# Designing a minibinder against an SMP-30/Gluconolactonase/LRE-like protein

The surface covered by this binder ran along an N-terminal strand of the target, around a glycine-rich loop and onto a hydrophobic patch containing tryptophan, leucine and phenylalanine. The target was an SMP-30/Gluconolactonase/LRE-like region domain-containing protein from Percomorphaceae, possibly just one domain of it. All structures and binding effects described here were inferred by computation, not observed.

Target sequence: MMSSVKVECVIKAGALIGEGPLWEESQQTLMFVDIAGQKIHRWRPTTNQSESVETEDFVSFVVPRVSGGYLAGMGRSIVAVEWSTQMMTSLVELDEDKPNNRLNDGKVDPRGRLLAGTMGREKRPAEVQRQQGSLFSVTSDLSVTKHLTQVTSPLITR

Starting binder, 65 residues: LEEEVIEFVRKKLKTDGIYDFRILKVLGPERPGDKSLIYLVNVENLDTGEREVSIVVRLRKKESN

Predicted structure:
């Protein structure tokens, strides 16, 4: 037996649908979102402190911003989040010609670009609007490039 | 092992009185350092239909000979 693993704790996060966990080294916290609960969570394991910020629409991802604060995907908007004030400022709106779409996923690539996908919202339970989504990249100067169109649920991989 | 993470969630749920449940998704690990792993586990209570998320922290012990 080369190693052993010990589980130290199991903690209730107070979230309904948890997604996008990301460790933020500078803060020593775990970031994640509750998509349908419309919250961005920040949890500090050393103190078991949990903080959250409410969003006005489904939030699909959160990532640290190089300039400080965070970026999040809220509805069809990429927003800047200032944690201390809970202020959210829309930086980019995607899929402006498809008002029923929402952001589905988002990740920062090794070059610092945000890769973000959109999808159609459900009209009925379990019925996703097909071929409404697109894949985008957003650079730090907020330039947007659309890479794929007419996808149902874009998969962001590296 | 991911199975150990799931088993610990099962134990916690049963301790909390939840016996009929489904593990929906395991996310992670996030790696805060070289010895710890953090997972999110999405769970559905099959009796109530309610959902919840558990955070699981795993620490590696020293390797034994």
């Amino acid at each position: 037996m080369m190693s052993s693993v010990k589980v130290e704790c199991v903690i209730k996060a107070g979230a309904l649908i948890g997604e996008g966990p990301l460790w933020e080294e500078s803060q020593q916290t775990l970031m994640f979102v509750d998509i349908a609960g419309q919250k961005i969570h920040r949890w500090r394991p050393t103190t078991n402190q949990s903080e959250s910020v409410e969003t006005e629409d489904f939030v699909s991802f959160v990532v640290p911003r190089v300039s400080g604060g965070y970026l999040a995907g809220m509805g069809r908007s990429i927003v800047a989040v200032e944690w201390s004030t809970q202020m959210m400022t829309s930086l980019v709106e995607l899929d402006e010609d498809k008002p029923n779409n929402r952001l589905n996923d988002g990740k920062v690539d090794p070059r610092g670009r945000l890769l973000a996908g959109t999808m159609g919202r459900e009209k009925r339970p379990a019925e996703v609007q097909r071929q409404q989504g697109s894949l985008f990249s957003v650079t730090s100067d907020l330039s947007v490039t659309k890479h794929l169109t007419q996808v149902t649920s874009p998969l962001i991989t590296r | 092992l991911e199975e150990e993470v799931i088993e610990f969630v099962r134990k916690k749920l049963k301790t909390d009185g939840i016996y009929d449940f489904r593990i929906l998704k395991v996310l992670g690990p996030e790696r805060p350092g070289d010895k710890s792993l953090i997972y999110l586990v999405n769970v559905e209570n099959l009796d109530t239909g309610e959902r919840e998320v558990s955070i699981v922290v795993r620490l590696r012990k020293k390797e034994s000979n």

The binder's third strand paired with the target's N-terminal strand, its first two strands lay against the loop and patch, and its helix flanked the pairing. Substitutions always refer to the binder. Each design was made from the running best, initially the starting sequence, and compared with it.

## The binder's sheet and the hydrophobic patch

The first design, L27K with E30L and R51K, was predicted to impair binding severely. Binder L27 had rested on target E19 and P21, R51 on target L16, and loop residue E30 had hydrogen-bonded to the backbone of target W23. Leucine cannot make that side-chain bond, which may have mattered, but the variant had no reliable pose to inspect.

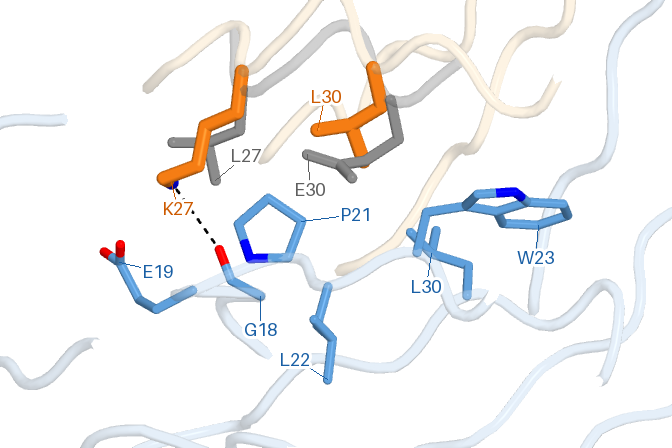
E30L and L27K near target E19, P21 and W23, with old side chains gray, new ones orange and target residues blue. These views use one predicted model apiece and draw its polar contacts as dashes; the discussion ignores those that don't recur across predictions.

I55L with V57W left the modelled interaction about as strong as before, and neither was kept. In the third strand, leucine preserved isoleucine's packing on target F32 and W43 and added I11. Tryptophan traded target W43 for E8 and P45 while maintaining the backbone pairing, suggesting room for bulk at position 57.

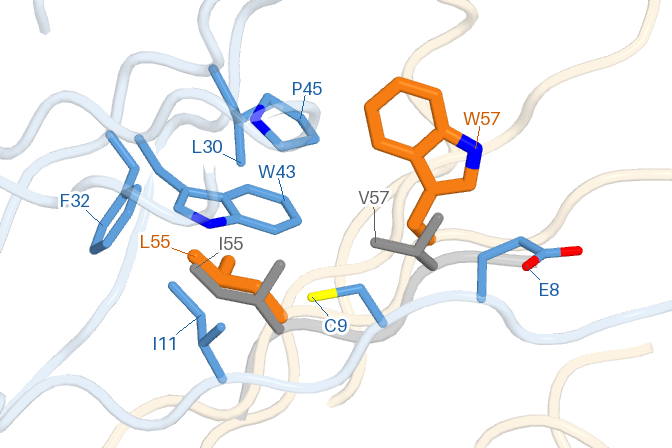
I55L and V57W beside target I11, F32, W43 and P45.

The pair L40D and N42W was computed to be highly unfavorable. In the second strand, L40 had covered target P21 and F32, and N42 had hydrogen-bonded to the backbone of target G18. No dependable pose emerged. Burying a carboxylate and replacing a small polar group with a large ring were both plausible costs.

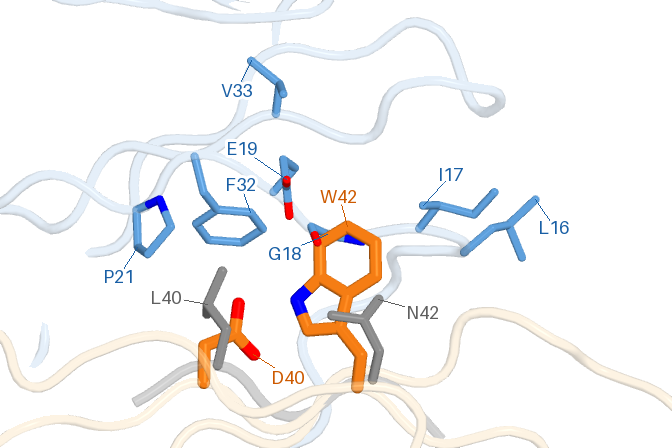
L40D and N42W near target G18, P21 and F32, with the variant laid onto the earlier pose.

R51K and R58Q made no appreciable difference to predicted binding and were dropped. At opposite ends of the third strand, lysine still lay against target L16, while glutamine kept target V7 and added V5. Both arginines had supplied packing, which other long side chains could apparently provide.

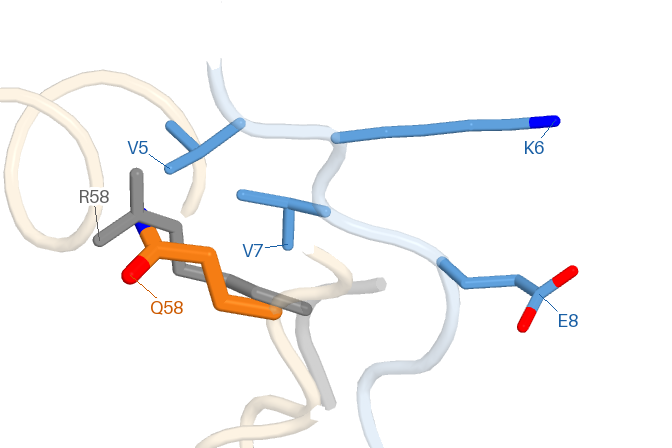
R58Q beside target V5 and V7.

Combining F8M, V57F and E63D was computed to be neutral, so the starting sequence stayed. Methionine in the helix reached target V5 as well as V7. Phenylalanine touched target C9 but lost valine's backbone bond to E8 and packing on W43. Binder position 63, in the tail, made no lasting contact either way.

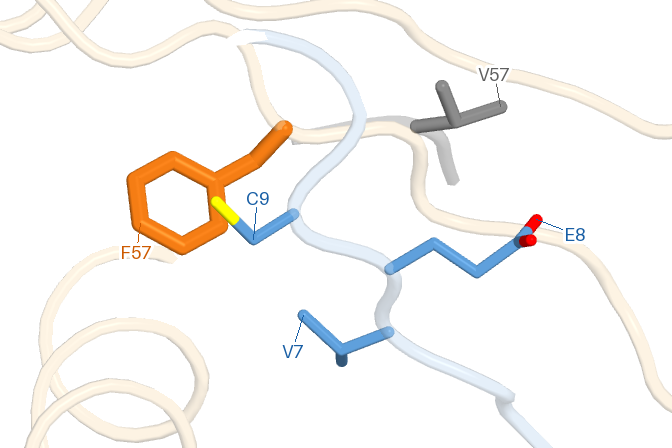
V57F near target V7, E8 and C9, with the old binder laid onto the new pose.

With P32Y, R51D and I55M, the modelled interaction got weaker. Tyrosine in the binder's loop kept target W23 and added P45, but aspartate scarcely reached target L16. Methionine left target F32 and W43 for C9 and lost the backbone bond to I11. Withdrawal from the aromatic patch probably contributed.

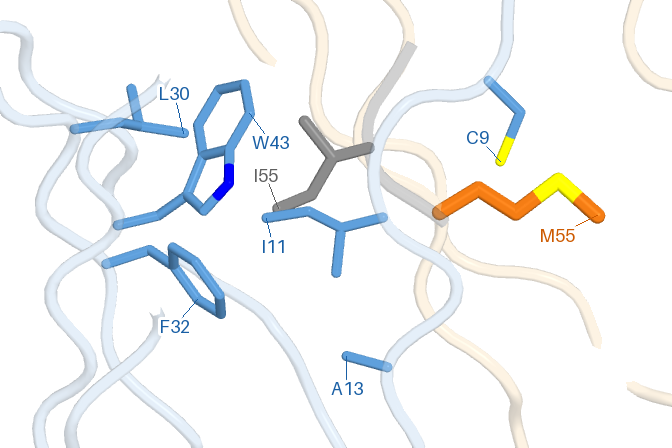
I55M with target C9, I11, F32 and W43.

## The binder's loop and the paired strands

E30Q, L59R and E63A were together predicted to improve binding, and became the running best. Glutamine kept the hydrogen bond to the backbone of target W23 and added one to P21. Its amide can donate to a backbone carbonyl, which a charged glutamate cannot, so it may have suited this site better. The strand pairing also slid, with binder R59 bonding to target S4 where leucine had bonded to K6. Position 63 remained out of contact.

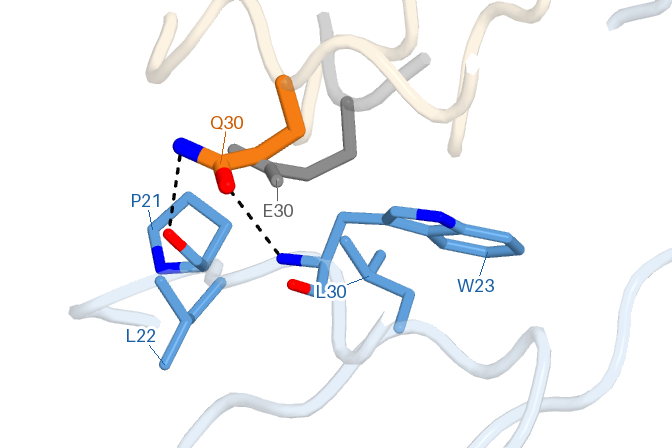
E30Q among target P21, L22, W23 and L30.

The modelled interaction got stronger with S54M, I55L and V57R, all carried forward. Serine had hardly reached the target, whereas methionine packed on target C9 and K12. Leucine stayed on target L30, F32 and W43, and its backbone partners moved from E8 to V10 and I11, close to the starting register. Arginine gave up target W43 for a salt bridge and backbone bond with E8. Since I55L had earlier appeared in a neutral pair, the new packing and charge pairing were attractive explanations, though neither was isolated.

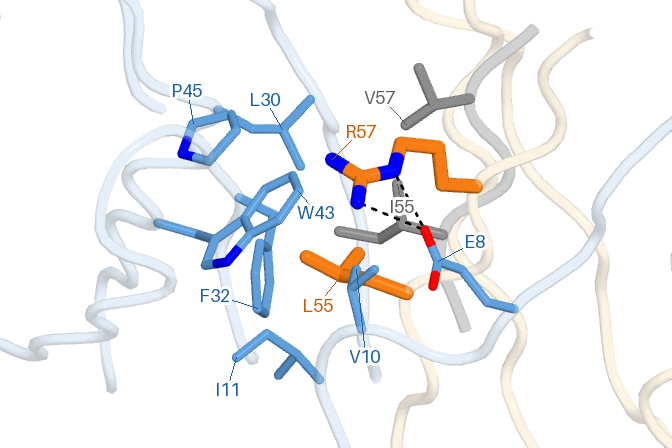
I55L and V57R with target E8, V10, I11, F32 and W43.

L40F, E52R and L55Y proved strongly unfavorable in the computation. The pose shifted, and although phenylalanine kept the contacts of binder L40, tyrosine lost target I11, L30 and F32. Arginine replaced the salt bridge from binder E52 to target K12 with two neighboring positive charges. Crowding and repulsion could both have been involved.

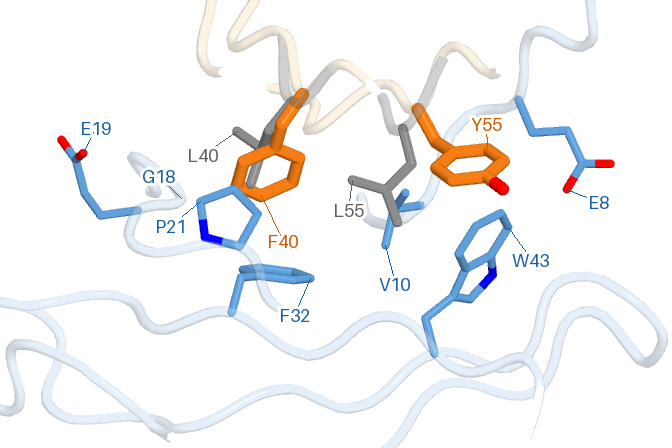
L55Y and L40F near target P21, F32 and W43, with the old binder laid onto the new pose.

## The binder's helix and the target's glycine-rich loop

Next came K12L and A63E, which were predicted to improve binding and were adopted. Binder K12 had only grazed target C9, while leucine packed against it, a sensible match for a nonpolar sulfur-containing side chain. A63E restored the original tail residue, still without steady contact, making the helix substitution the likelier cause. Binder E52 also exchanged its salt bridge with target K12 for hydrogen bonds to the backbone of A13 and G14.

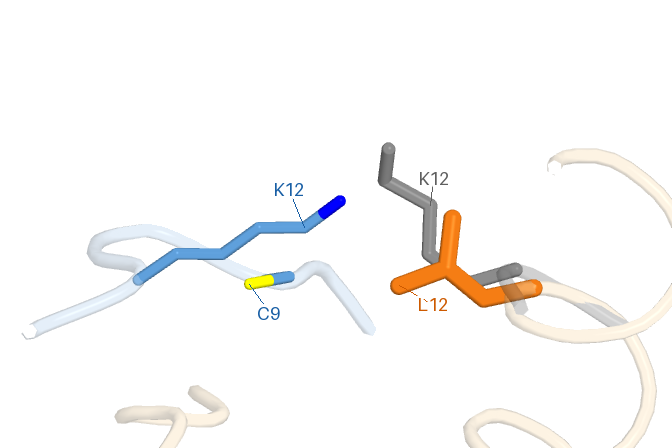
Binder substitution K12L beside target C9 and K12.

Predicted binding was essentially unchanged by L27Q, D34R and V53A, which were not retained. In the first strand, glutamine kept leucine's packing on target E19 and P21 and added hydrogen bonds to the backbone of G18 and G20. Alanine held the backbone bond to target A13 but lost valine's packing on A15 and G18. Binder loop position 34 stayed clear of the target.

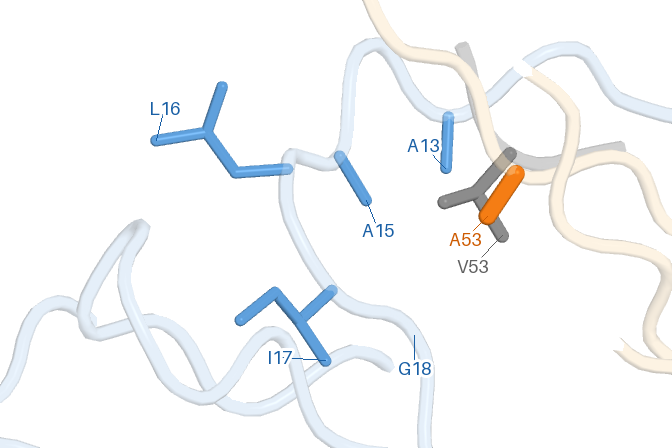
V53A near target A13, A15 and G18.

L27Q with K61L was likewise computed to be neutral and was set aside. Glutamine made the same new bonds, perhaps only repaying the cost of shedding water. Just past the third strand, leucine preserved lysine's backbone bond to target S4 and packing on K6, and added packing on S4.

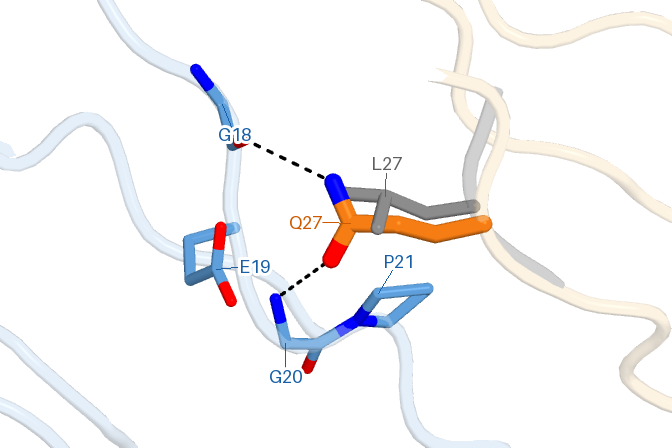
L27Q against target G18, E19, G20 and P21.

The modelled interaction became much weaker with L12T, R51K and E52K. Threonine lost target C9, and K51 moved from target L16 to I17 and a backbone bond with A15. Binder K52 lost glutamate's hydrogen bonds to target A13 and G14, as expected for a side chain that cannot accept them. R51K had been tolerated before, so suspicion fell on the other two.

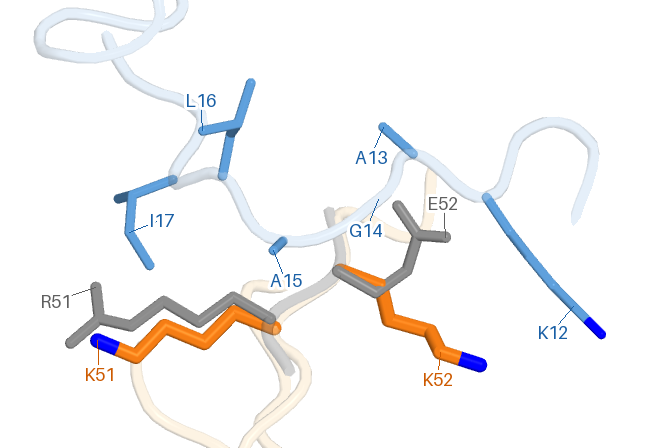
E52K and R51K near target K12, A13, G14, L16 and I17.

## Across the patch and along the strand edge

For R31M, P32N and L40F, the prediction was a large impairment of binding. Binder R31 had brushed target W23, P32 had packed on it, and L40 had fitted against target G18, E19, P21 and F32. A looser loop or an oversized ring might have been responsible, but no trustworthy pose was available to tell.

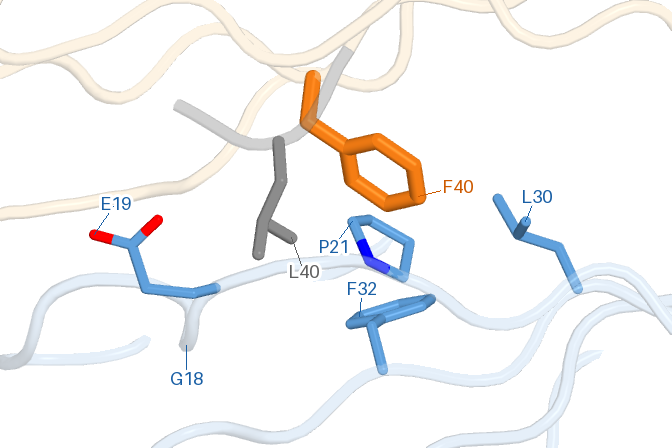
L40F near target G18, E19, P21 and F32.

A design carrying P32N, R57F and R59Y was computed to be very unfavorable. Asparagine still touched target W23. Phenylalanine found target C9, W43 and P45, and tyrosine hydrogen-bonded to E8, but both arginine salt bridges to target E8 disappeared. Binder F8 and L12 also lost target C9. Aromatics at 57 had been tolerated in place of valine, so the cost probably lay in what was given up.

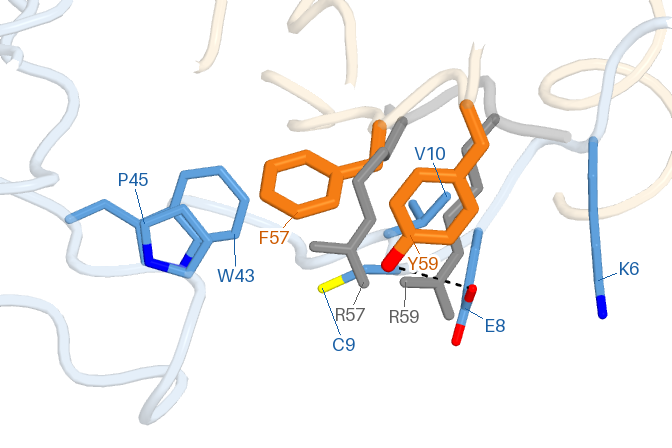
R57F and R59Y beside target K6, E8, C9 and W43.

F8L, L40M and N42R weakened the modelled interaction considerably. Leucine kept only target V7 where phenylalanine had also covered E8 and C9, while methionine reproduced the contacts of binder L40. Arginine gained a salt bridge to target E19 but lost the bond to the G18 backbone, and binder E52 let go of target A13 and G14. The new charge pair apparently could not compensate.

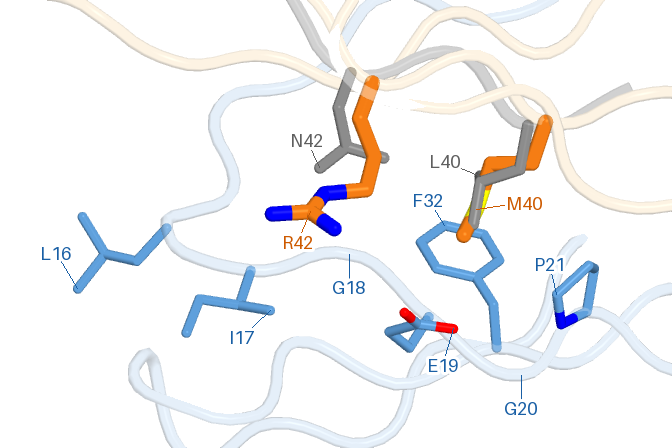
L40M and N42R with target G18, E19, P21 and F32.

Binding was predicted to suffer badly from R31W, N42T and K61H. Binder R31 had been marginal to target W23, N42 had held the G18 backbone, and K61 had lain along target S4 and K6. Threonine may have been too short to replace asparagine, though the uncertain pose left the cause open.

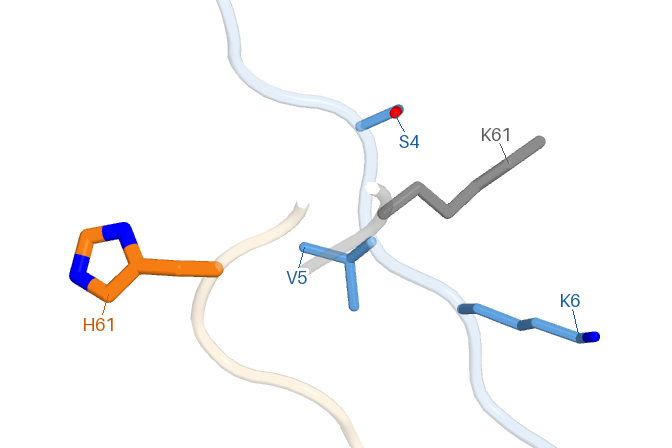
K61H near target S4, V5 and K6, with the variant laid onto the earlier pose.

The computed effect of L40F, E52R and M54Q was strongly unfavorable. No convincing pose formed. The substitutions enlarged the residue over target P21 and F32, removed the acceptor for the A13 and G14 backbone, and made the side chain against target C9 polar. Any of these could have contributed.

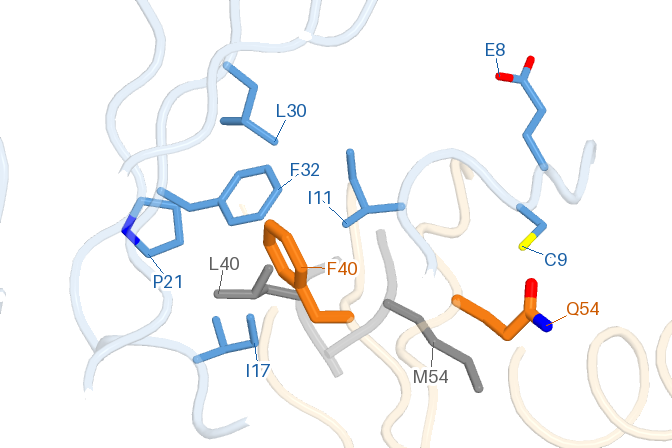
L40F and M54Q near target C9, P21 and F32.

With P32R, V53N and L55V, the modelled interaction got far weaker. Arginine stayed on target W23, and asparagine swapped packing on A15 and G18 for packing on I17 and hydrogen bonds to the L16 and G18 backbone. The shorter valine lost packing on target I11 and F32 and the backbone bond to V10, while the binder's helix lost target C9. An underfilled patch was one likely factor.

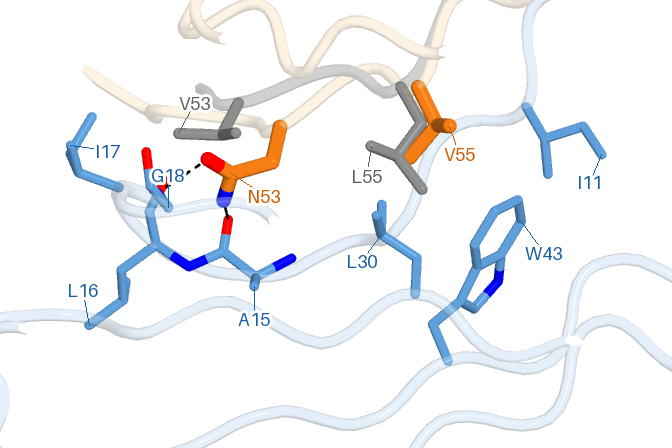
L55V and V53N with target I11, L16, G18, L30 and W43.

## The whole interface

The best design overall carried K12L, E30Q, S54M, I55L, V57R and L59R. It was predicted to bind far better than the start, with a confidently modelled interface.

Final binder: LEEEVIEFVRKLLKTDGIYDFRILKVLGPQRPGDKSLIYLVNVENLDTGEREVMLVRRRRKKESN

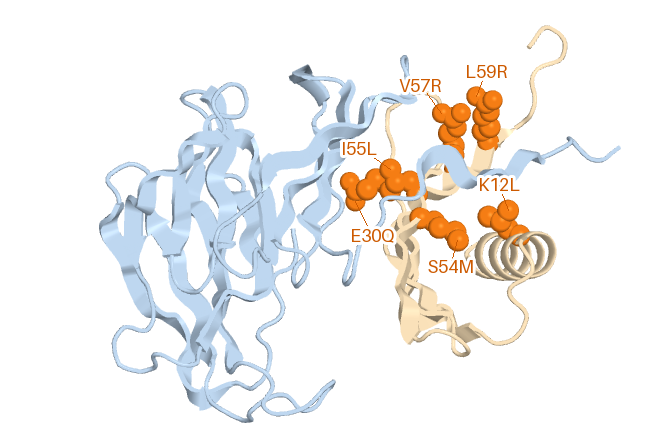
The final complex, with the target pale blue, the binder pale orange and side chains that differ from the start as orange spheres.

Because substitutions always came in groups, individual preferences remained inferences. The predictions favored a binder strand paired with the target from S4 to A13, with leucine or isoleucine at binder position 55 and leucine at 40 covering the patch around target F32. They favored hydrophobic F8, L12 and M54 around target C9, and arginines at 57 and 59 facing target E8. Binder Q30, N42 and E52 supplied polar groups matched to the target's exposed backbone.

Binder positions 27, 61 and 63 accepted some variation with little predicted effect. The predictions went against designs that replaced L40, N42 or P32, put a positive charge at 52, or placed methionine, tyrosine or valine at 55. Above all, they favored keeping the strand pairing, the aliphatic packing and the hydrogen bonds to the target's loop intact together.